# Nanobody changes against an Actinomycetota ribonuclease P protein

The target was the ribonuclease P protein component from Actinomycetota: MRRGPITVTWLAGDPAEPPRVAYAIGRRAGGAVVRNRIRRRLRAITREVGAQLRPGAYLFGATAAAASLSYGDLRATVCQALDALHRP

The starting nanobody, numbered sequentially along its chain: EVQLVESGGGLVQPGGSLRLSCAASGRTDSIEYMGWFRQAPGQEREFVALIRWRGTRTDYSDSAKGRFTISRDNAKNTVYLQMNSLKPEDTGVYFCAALVRGGDLDIYWGQGTQVTVSS

A model of the two together, with the target as the first chain:
Amino acid sequence: MRRGPITVTWLAGDPAEPPRVAYAIGRRAGGAVVRNRIRRRLRAITREVGAQLRPGAYLFGATAAAASLSYGDLRATVCQALDALHRP
Amino acid sequence: EVQLVESGGGLVQPGGSLRLSCAASGRTDSIEYMGWFRQAPGQEREFVALIRWRGTRTDYSDSAKGRFTISRDNAKNTVYLQMNSLKPEDTGVYFCAALVRGGDLDIYWGQGTQVTVSS
């Protein structure tokens, strides 16, 4: 699932275990400092919206354009991606 | 730390097949998932396939479903991607990924192996 500079993939897992999140920020997204900032912001967002996550693994990817978004825009993008991913 | 080494890439004609391998070494006891991503020239890295390291769960991108099969050999710490019915749009660098348990999942990448599908 892609929304703007963000991709998310979900693999269903054991309902008895909490959801887990991985951050796949490739070198094309920027240097190490930029990539770490993107990862930290995505981690903060996924923790804020964690109650909406289903059991399994979520893999978030980002392009360089993610570094240019405000925190609020990035969060809205993540929420839109999760809503689209989990539509009935 | 986990190190990943891909192999099996190459040049193949449309309709052909390739089998990619990725061997994991280092601290492999905490691997939760392994998978494959690809990156075509001028494109962003995209998801191809993911397999849970324990259990039977797999997931594929829409472009991979029905043509690619991900599998694993836990004794060798190796994941495979069998790619059948290859198309020119499958051309790209294929990266192995390992998702390792920590607080969140940490991701480790291989160096990539080139796959070229051309007549």

All structures and binding outcomes here are computed predictions, not measurements.

## Trial 1

The binder's CDR1 tyrosine 33, which lay against target Leu11 and Ala57, was changed to valine. The variant was predicted to bind better and became the running best. Val33 kept the Leu11 contact while binder Arg52 settled against target Leu11 and Gly13, suggesting that a smaller side chain left its neighbours room.

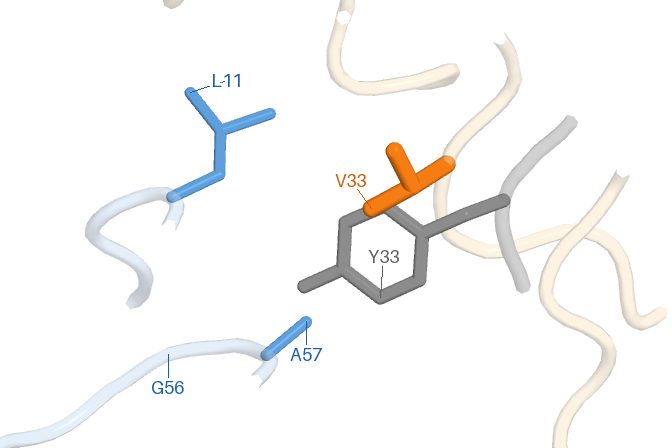
Tyrosine 33 to valine near target Leu11 and Ala57, with the old side chain gray, the new one orange and target residues blue. Here and below, any dashes link polar atoms that lie close in one sampled model; the text goes by what most predictions agree on, which may be fewer bonds.

## Trial 2

In CDR3, leucine 105 became methionine. The leucine touched target Arg20, Val21, Ala22 and Ala57, and formed a backbone-to-backbone hydrogen bond with Val21. The predicted outcome was a loss of binding. Methionine lost both interactions with Val21, perhaps because its flexible, unbranched chain fitted less snugly.

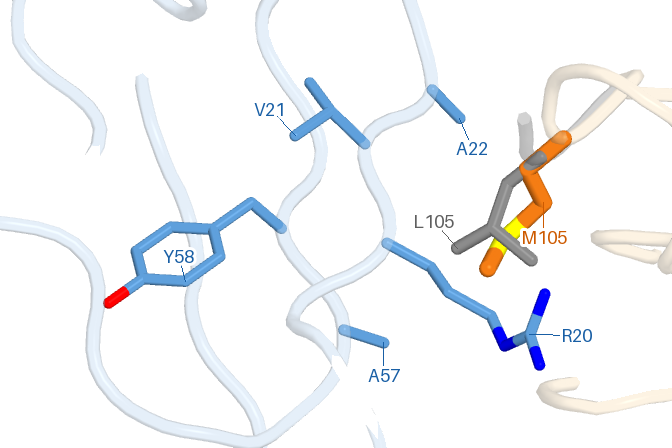
Leucine 105 to methionine near target Arg20, Val21, Ala22 and Ala57.

## Trial 3

This trial combined isoleucine 51 to glutamate, threonine 58 to valine and arginine 101 to valine. The first two, in CDR2, only grazed target Leu11; CDR3's Arg101 lay against target Arg20 despite their like charges.

Modelled affinity came out far behind the running best. Val101 still touched Arg20, and binder Glu44 gained a salt bridge with target Arg2, so the contacts did not explain the drop.

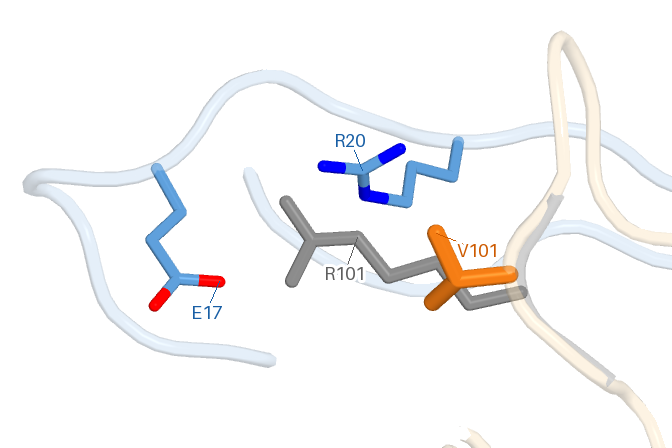
Arginine 101 to valine near target Glu17 and Arg20.

## Trial 4

Threonine 58 to valine, at the fringe of target Leu11, was paired with leucine 105 to methionine, beside target Val21. Predicted binding was impaired. Met105 kept the backbone hydrogen bond this time but again lost the close packing with Val21, making packing the more consistent explanation.

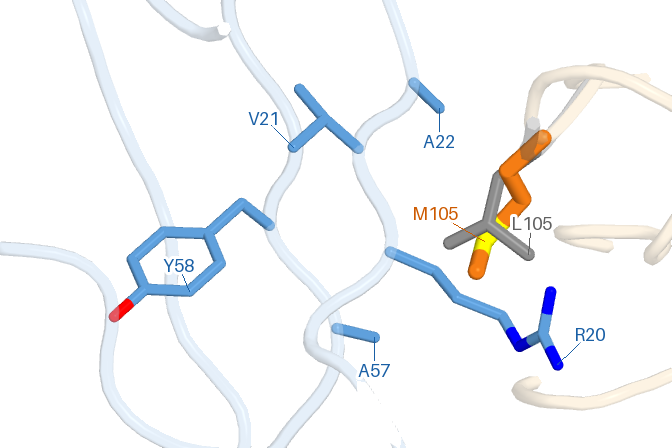
Leucine 105 to methionine beside target Arg20, Val21 and Ala22.

## Trial 5

Isoleucine 51, which skimmed target Leu11, was changed to glutamate alone. The binder was expected to bind about as before, and the change was not kept. Glu51 remained peripheral, though binder Ile107 lost touch with target Ala24. This change alone therefore seemed insufficient to explain trial 3.

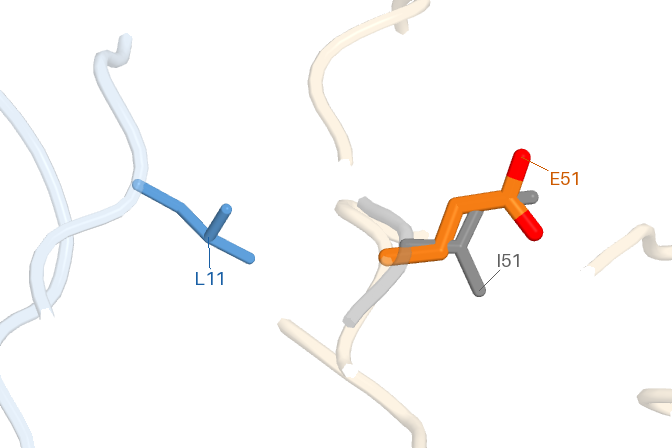
Isoleucine 51 to glutamate near target Leu11.

## Trial 6

Leucine 50 became phenylalanine in CDR2, while glycine 102 became asparagine and aspartate 104 became glutamate in CDR3. In the running best, Leu50 touched target Thr9, Gly102 had no lasting contact, and Asp104 brushed target Val21 and Tyr23.

The outcome was a predicted gain in binding, and all three changes were carried forward. Phe50 stayed against Thr9, Asn102 made no stable contact, and Glu104 formed salt bridges with target Arg43 and Arg47. Glutamate's longer reach plausibly helped, although no change was tested alone.

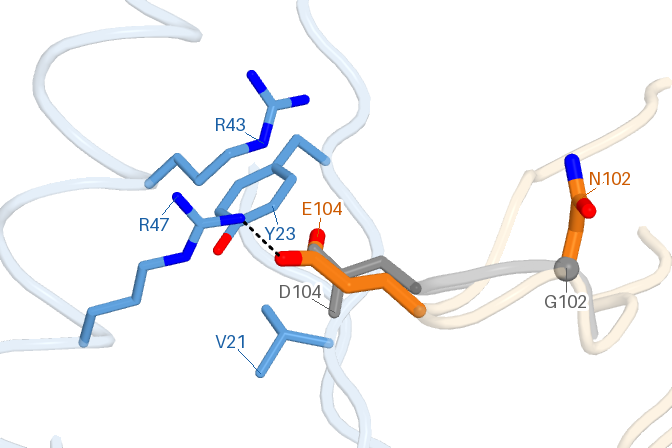
Aspartate 104 to glutamate and glycine 102 to asparagine, with target Tyr23, Arg43 and Arg47.

## Trial 7

CDR3 received arginine 101 to alanine, glycine 103 to glutamate and leucine 105 to tyrosine. All three original residues met target Arg20, Gly103 through a backbone hydrogen bond. Computed affinity fell far behind the running best. The variant could not be placed reliably on the target, so its contacts offered no explanation.

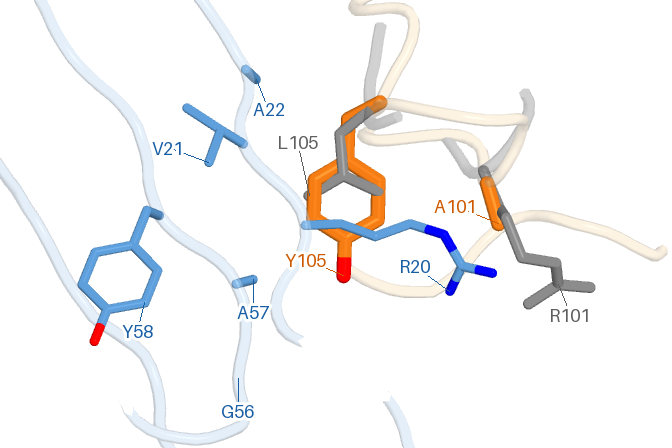
Leucine 105 to tyrosine and arginine 101 to alanine, with target Arg20, Val21 and Ala22.

## Trial 8

CDR3's isoleucine 107, resting against target Ala24 and Leu59, was shortened to valine. Predicted binding was enhanced, making this the running best. Valine kept the same partners; it may have fitted more easily, but the contacts showed no clear cause.

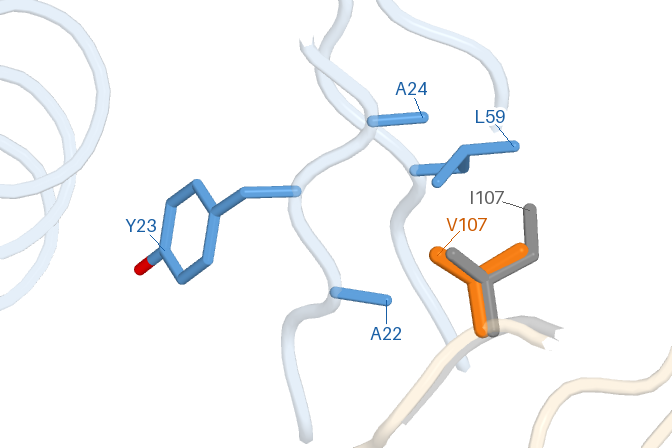
Isoleucine 107 to valine near target Ala24 and Leu59.

## Trial 9

Leucine 105, still nestled among target Arg20, Val21, Ala22 and Ala57, was changed to methionine in the new background. The variant was expected to bind worse. Methionine touched Val21 here but lost the backbone hydrogen bond and the Ala57 contact. The details varied between trials, yet it always seemed to fit less completely than leucine.

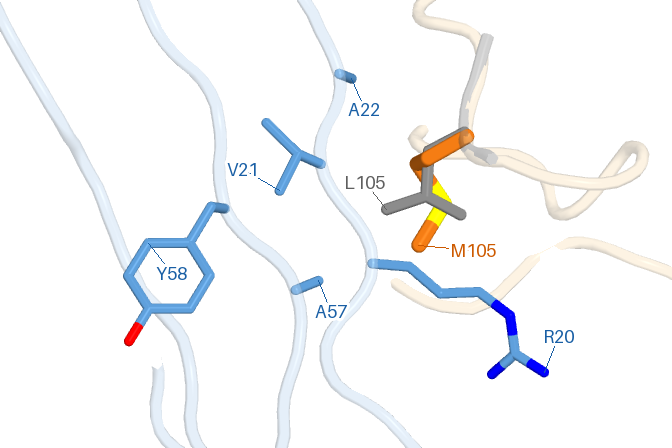
Leucine 105 to methionine among target Arg20, Val21, Ala22 and Ala57.

## Trial 10

CDR2 received phenylalanine 50 to arginine, arginine 52 to isoleucine and threonine 58 to proline. Phe50 by now covered target Thr9, Leu11 and Leu59. Arg52 touched target Leu11 and Gly13 and hydrogen-bonded to the Ala12 backbone, while Thr58 grazed Leu11.

The predicted result was a large loss of binding, with no trustworthy bound arrangement. A charge on this largely hydrophobic patch, or a proline distorting the binder's backbone, could have been responsible.

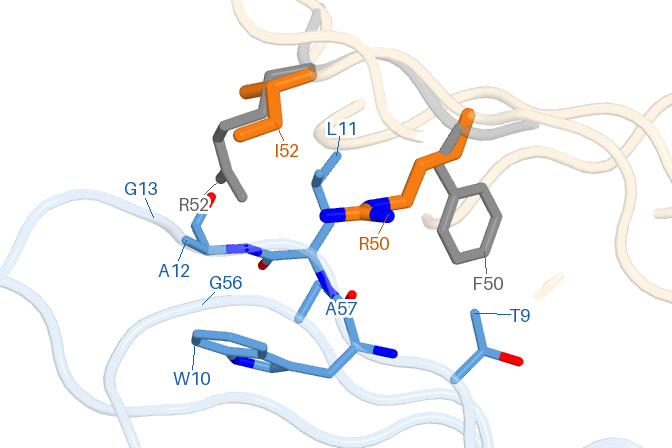
Phenylalanine 50 to arginine and arginine 52 to isoleucine, laid onto the earlier design's pose near target Thr9, Leu11 and Ala12.

## Trial 11

Isoleucine 51, marginally touching target Leu11, became leucine, and CDR3's leucine 99, against target Leu59, became isoleucine. Modelled affinity came out far below the running best. Ile99 only brushed the target, and the backbone hydrogen bonds from binder Gly103 and Leu105 disappeared. Branching nearer the backbone at position 99 may have displaced the loop, though that change was not isolated.

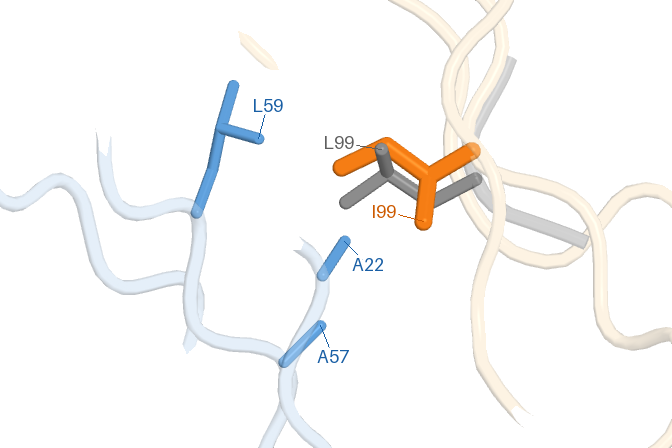
Leucine 99 to isoleucine near target Ala22 and Leu59.

## Trial 12

Leucine 105, hydrogen-bonded through its backbone to target Val21, was changed to tyrosine alone. Predicted binding was severely impaired. Tyrosine touched the same residues, but that bond vanished, as did the one from binder Gly103 to target Arg20. The bulky ring probably pushed the loop out of position.

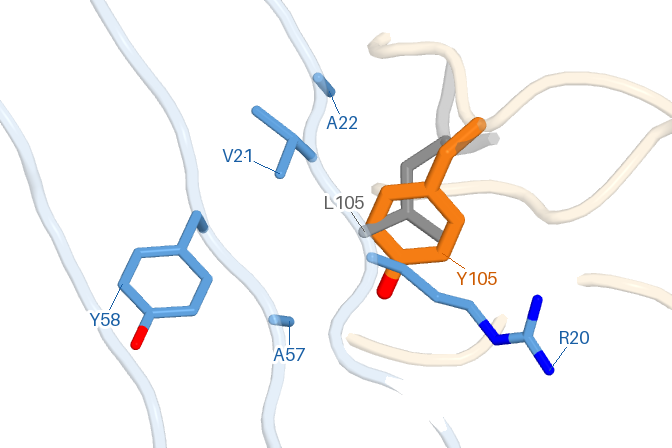
Leucine 105 to tyrosine near target Arg20, Val21 and Ala22.

## Trial 13

Glycine 103 to arginine was combined with valine 107 to isoleucine. Gly103 bonded to target Arg20, and Val107 touched target Ala24 and Leu59. The variant was expected to bind worse. Ile107 kept those partners, but Arg103 found no steady contact and binder Leu105 lost its backbone bond. Repulsion from Arg20 and the reversal of trial 8 may both have contributed.

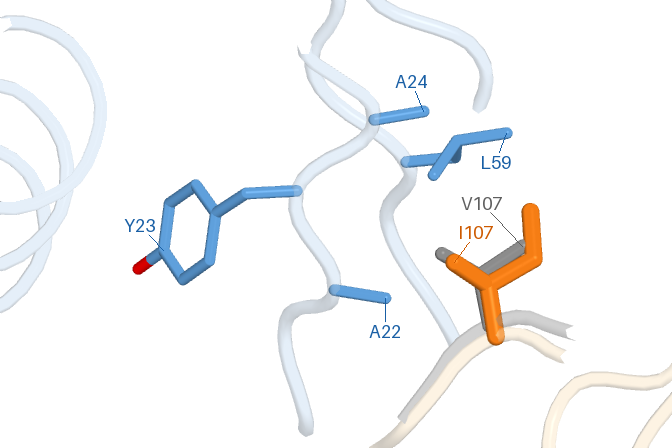
Valine 107 to isoleucine near target Ala24 and Leu59.

## Trial 14

In CDR2, arginine 52 became asparagine and aspartate 59 became lysine. Arg52 contacted target Leu11, Ala12 and Gly13, whereas Asp59 only skimmed target Trp10 and Leu11. The outcome was a predicted gain in binding, and the pair entered the running best.

Asn52 made little contact, but Lys59 hydrogen-bonded to the Trp10 backbone. Binder Glu32 formed a salt bridge with target Arg20, and framework Gly42 and Glu44 engaged target Arg28, while binder Val107 lost its contacts. The gain may have reflected a shift of the whole interface.

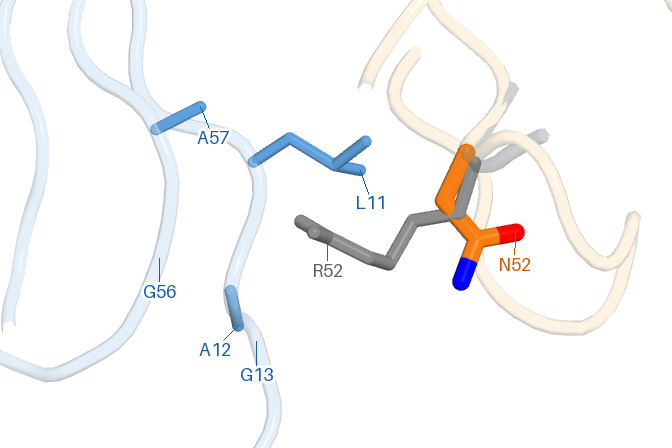
Arginine 52 to asparagine near target Leu11, Ala12 and Gly13.

## Trial 15

This trial combined glutamate 32 to arginine in CDR1, lysine 59 to leucine and leucine 105 to tyrosine. The original residues bonded to target Arg20, Trp10 and Val21, respectively. Computed affinity came out far behind the running best. The new side chains at 59 and 105 touched the target, but all those polar links were gone, so each change may have cost something.

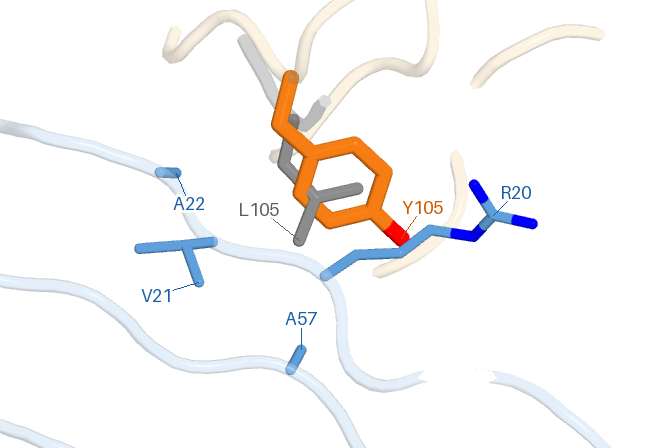
Leucine 105 to tyrosine beside target Arg20, Val21, Ala22 and Ala57.

## Trial 16

Lysine 59, hydrogen-bonded to the backbone of target Trp10, was changed to phenylalanine. A large impairment of binding was predicted. Phe59 only grazed target Trp10 and Leu11, and binder Arg57 lost contact with Leu11. The ring could not donate the hydrogen bond and apparently offered little in exchange.

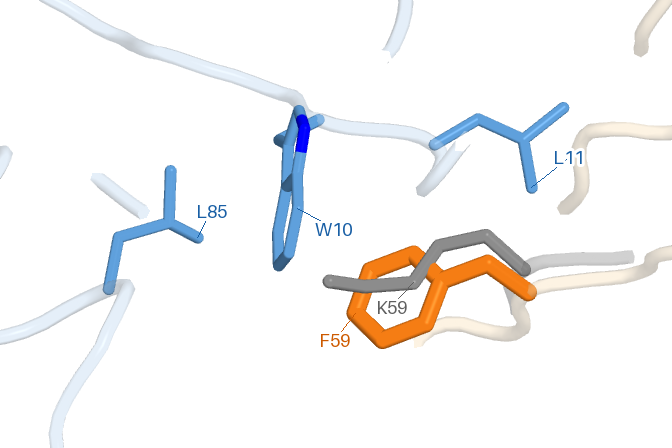
Lysine 59 to phenylalanine near target Trp10, Leu11 and Leu85.

## What the predictions favor

The overall best design came from trial 14: EVQLVESGGGLVQPGGSLRLSCAASGRTDSIEVMGWFRQAPGQEREFVAFINWRGTRTKYSDSAKGRFTISRDNAKNTVYLQMNSLKPEDTGVYFCAALVRNGELDVYWGQGTQVTVSS

It carried Val33, Phe50, Asn52, Lys59, Asn102, Glu104 and Val107. Its modelled interface was confident, and it was predicted to bind far better than the start.

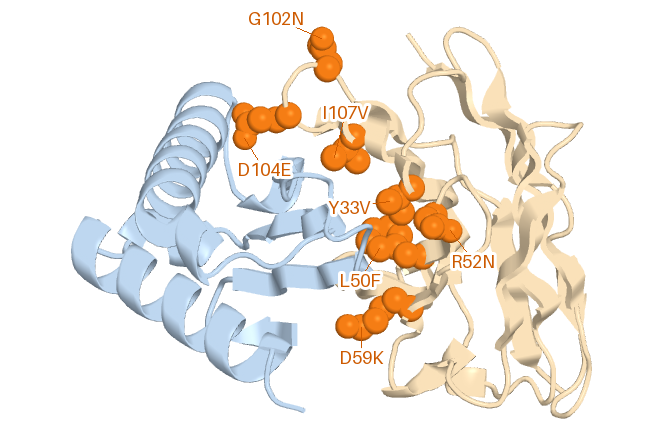
The final complex, with the target pale blue, the binder pale orange and side chains that differ from the start as orange spheres.

The predictions favored hydrophobic cover for the target's strand residues Thr9, Leu11 and Leu59, supplied by binder Val33, Phe37, Phe47 and Phe50, with Arg57 also lying against Leu11. They favored leucine at binder position 105, backbone-bonded to target Val21, and lysine at 59, bonded to the target's Trp10 backbone. Valine was preferred at 107, for unclear reasons.

Acidic binder residues suited the target's arginines: Glu32 paired with Arg20, Glu44 with Arg28 and Glu104 with Arg43, although none was tested alone.

The clearest changes to avoid were methionine or tyrosine at binder position 105 and phenylalanine at 59. Combined trials also suggested keeping Leu99, Arg101 and Gly103, and avoiding changes that disturb CDR3's backbone hydrogen bonding to the target.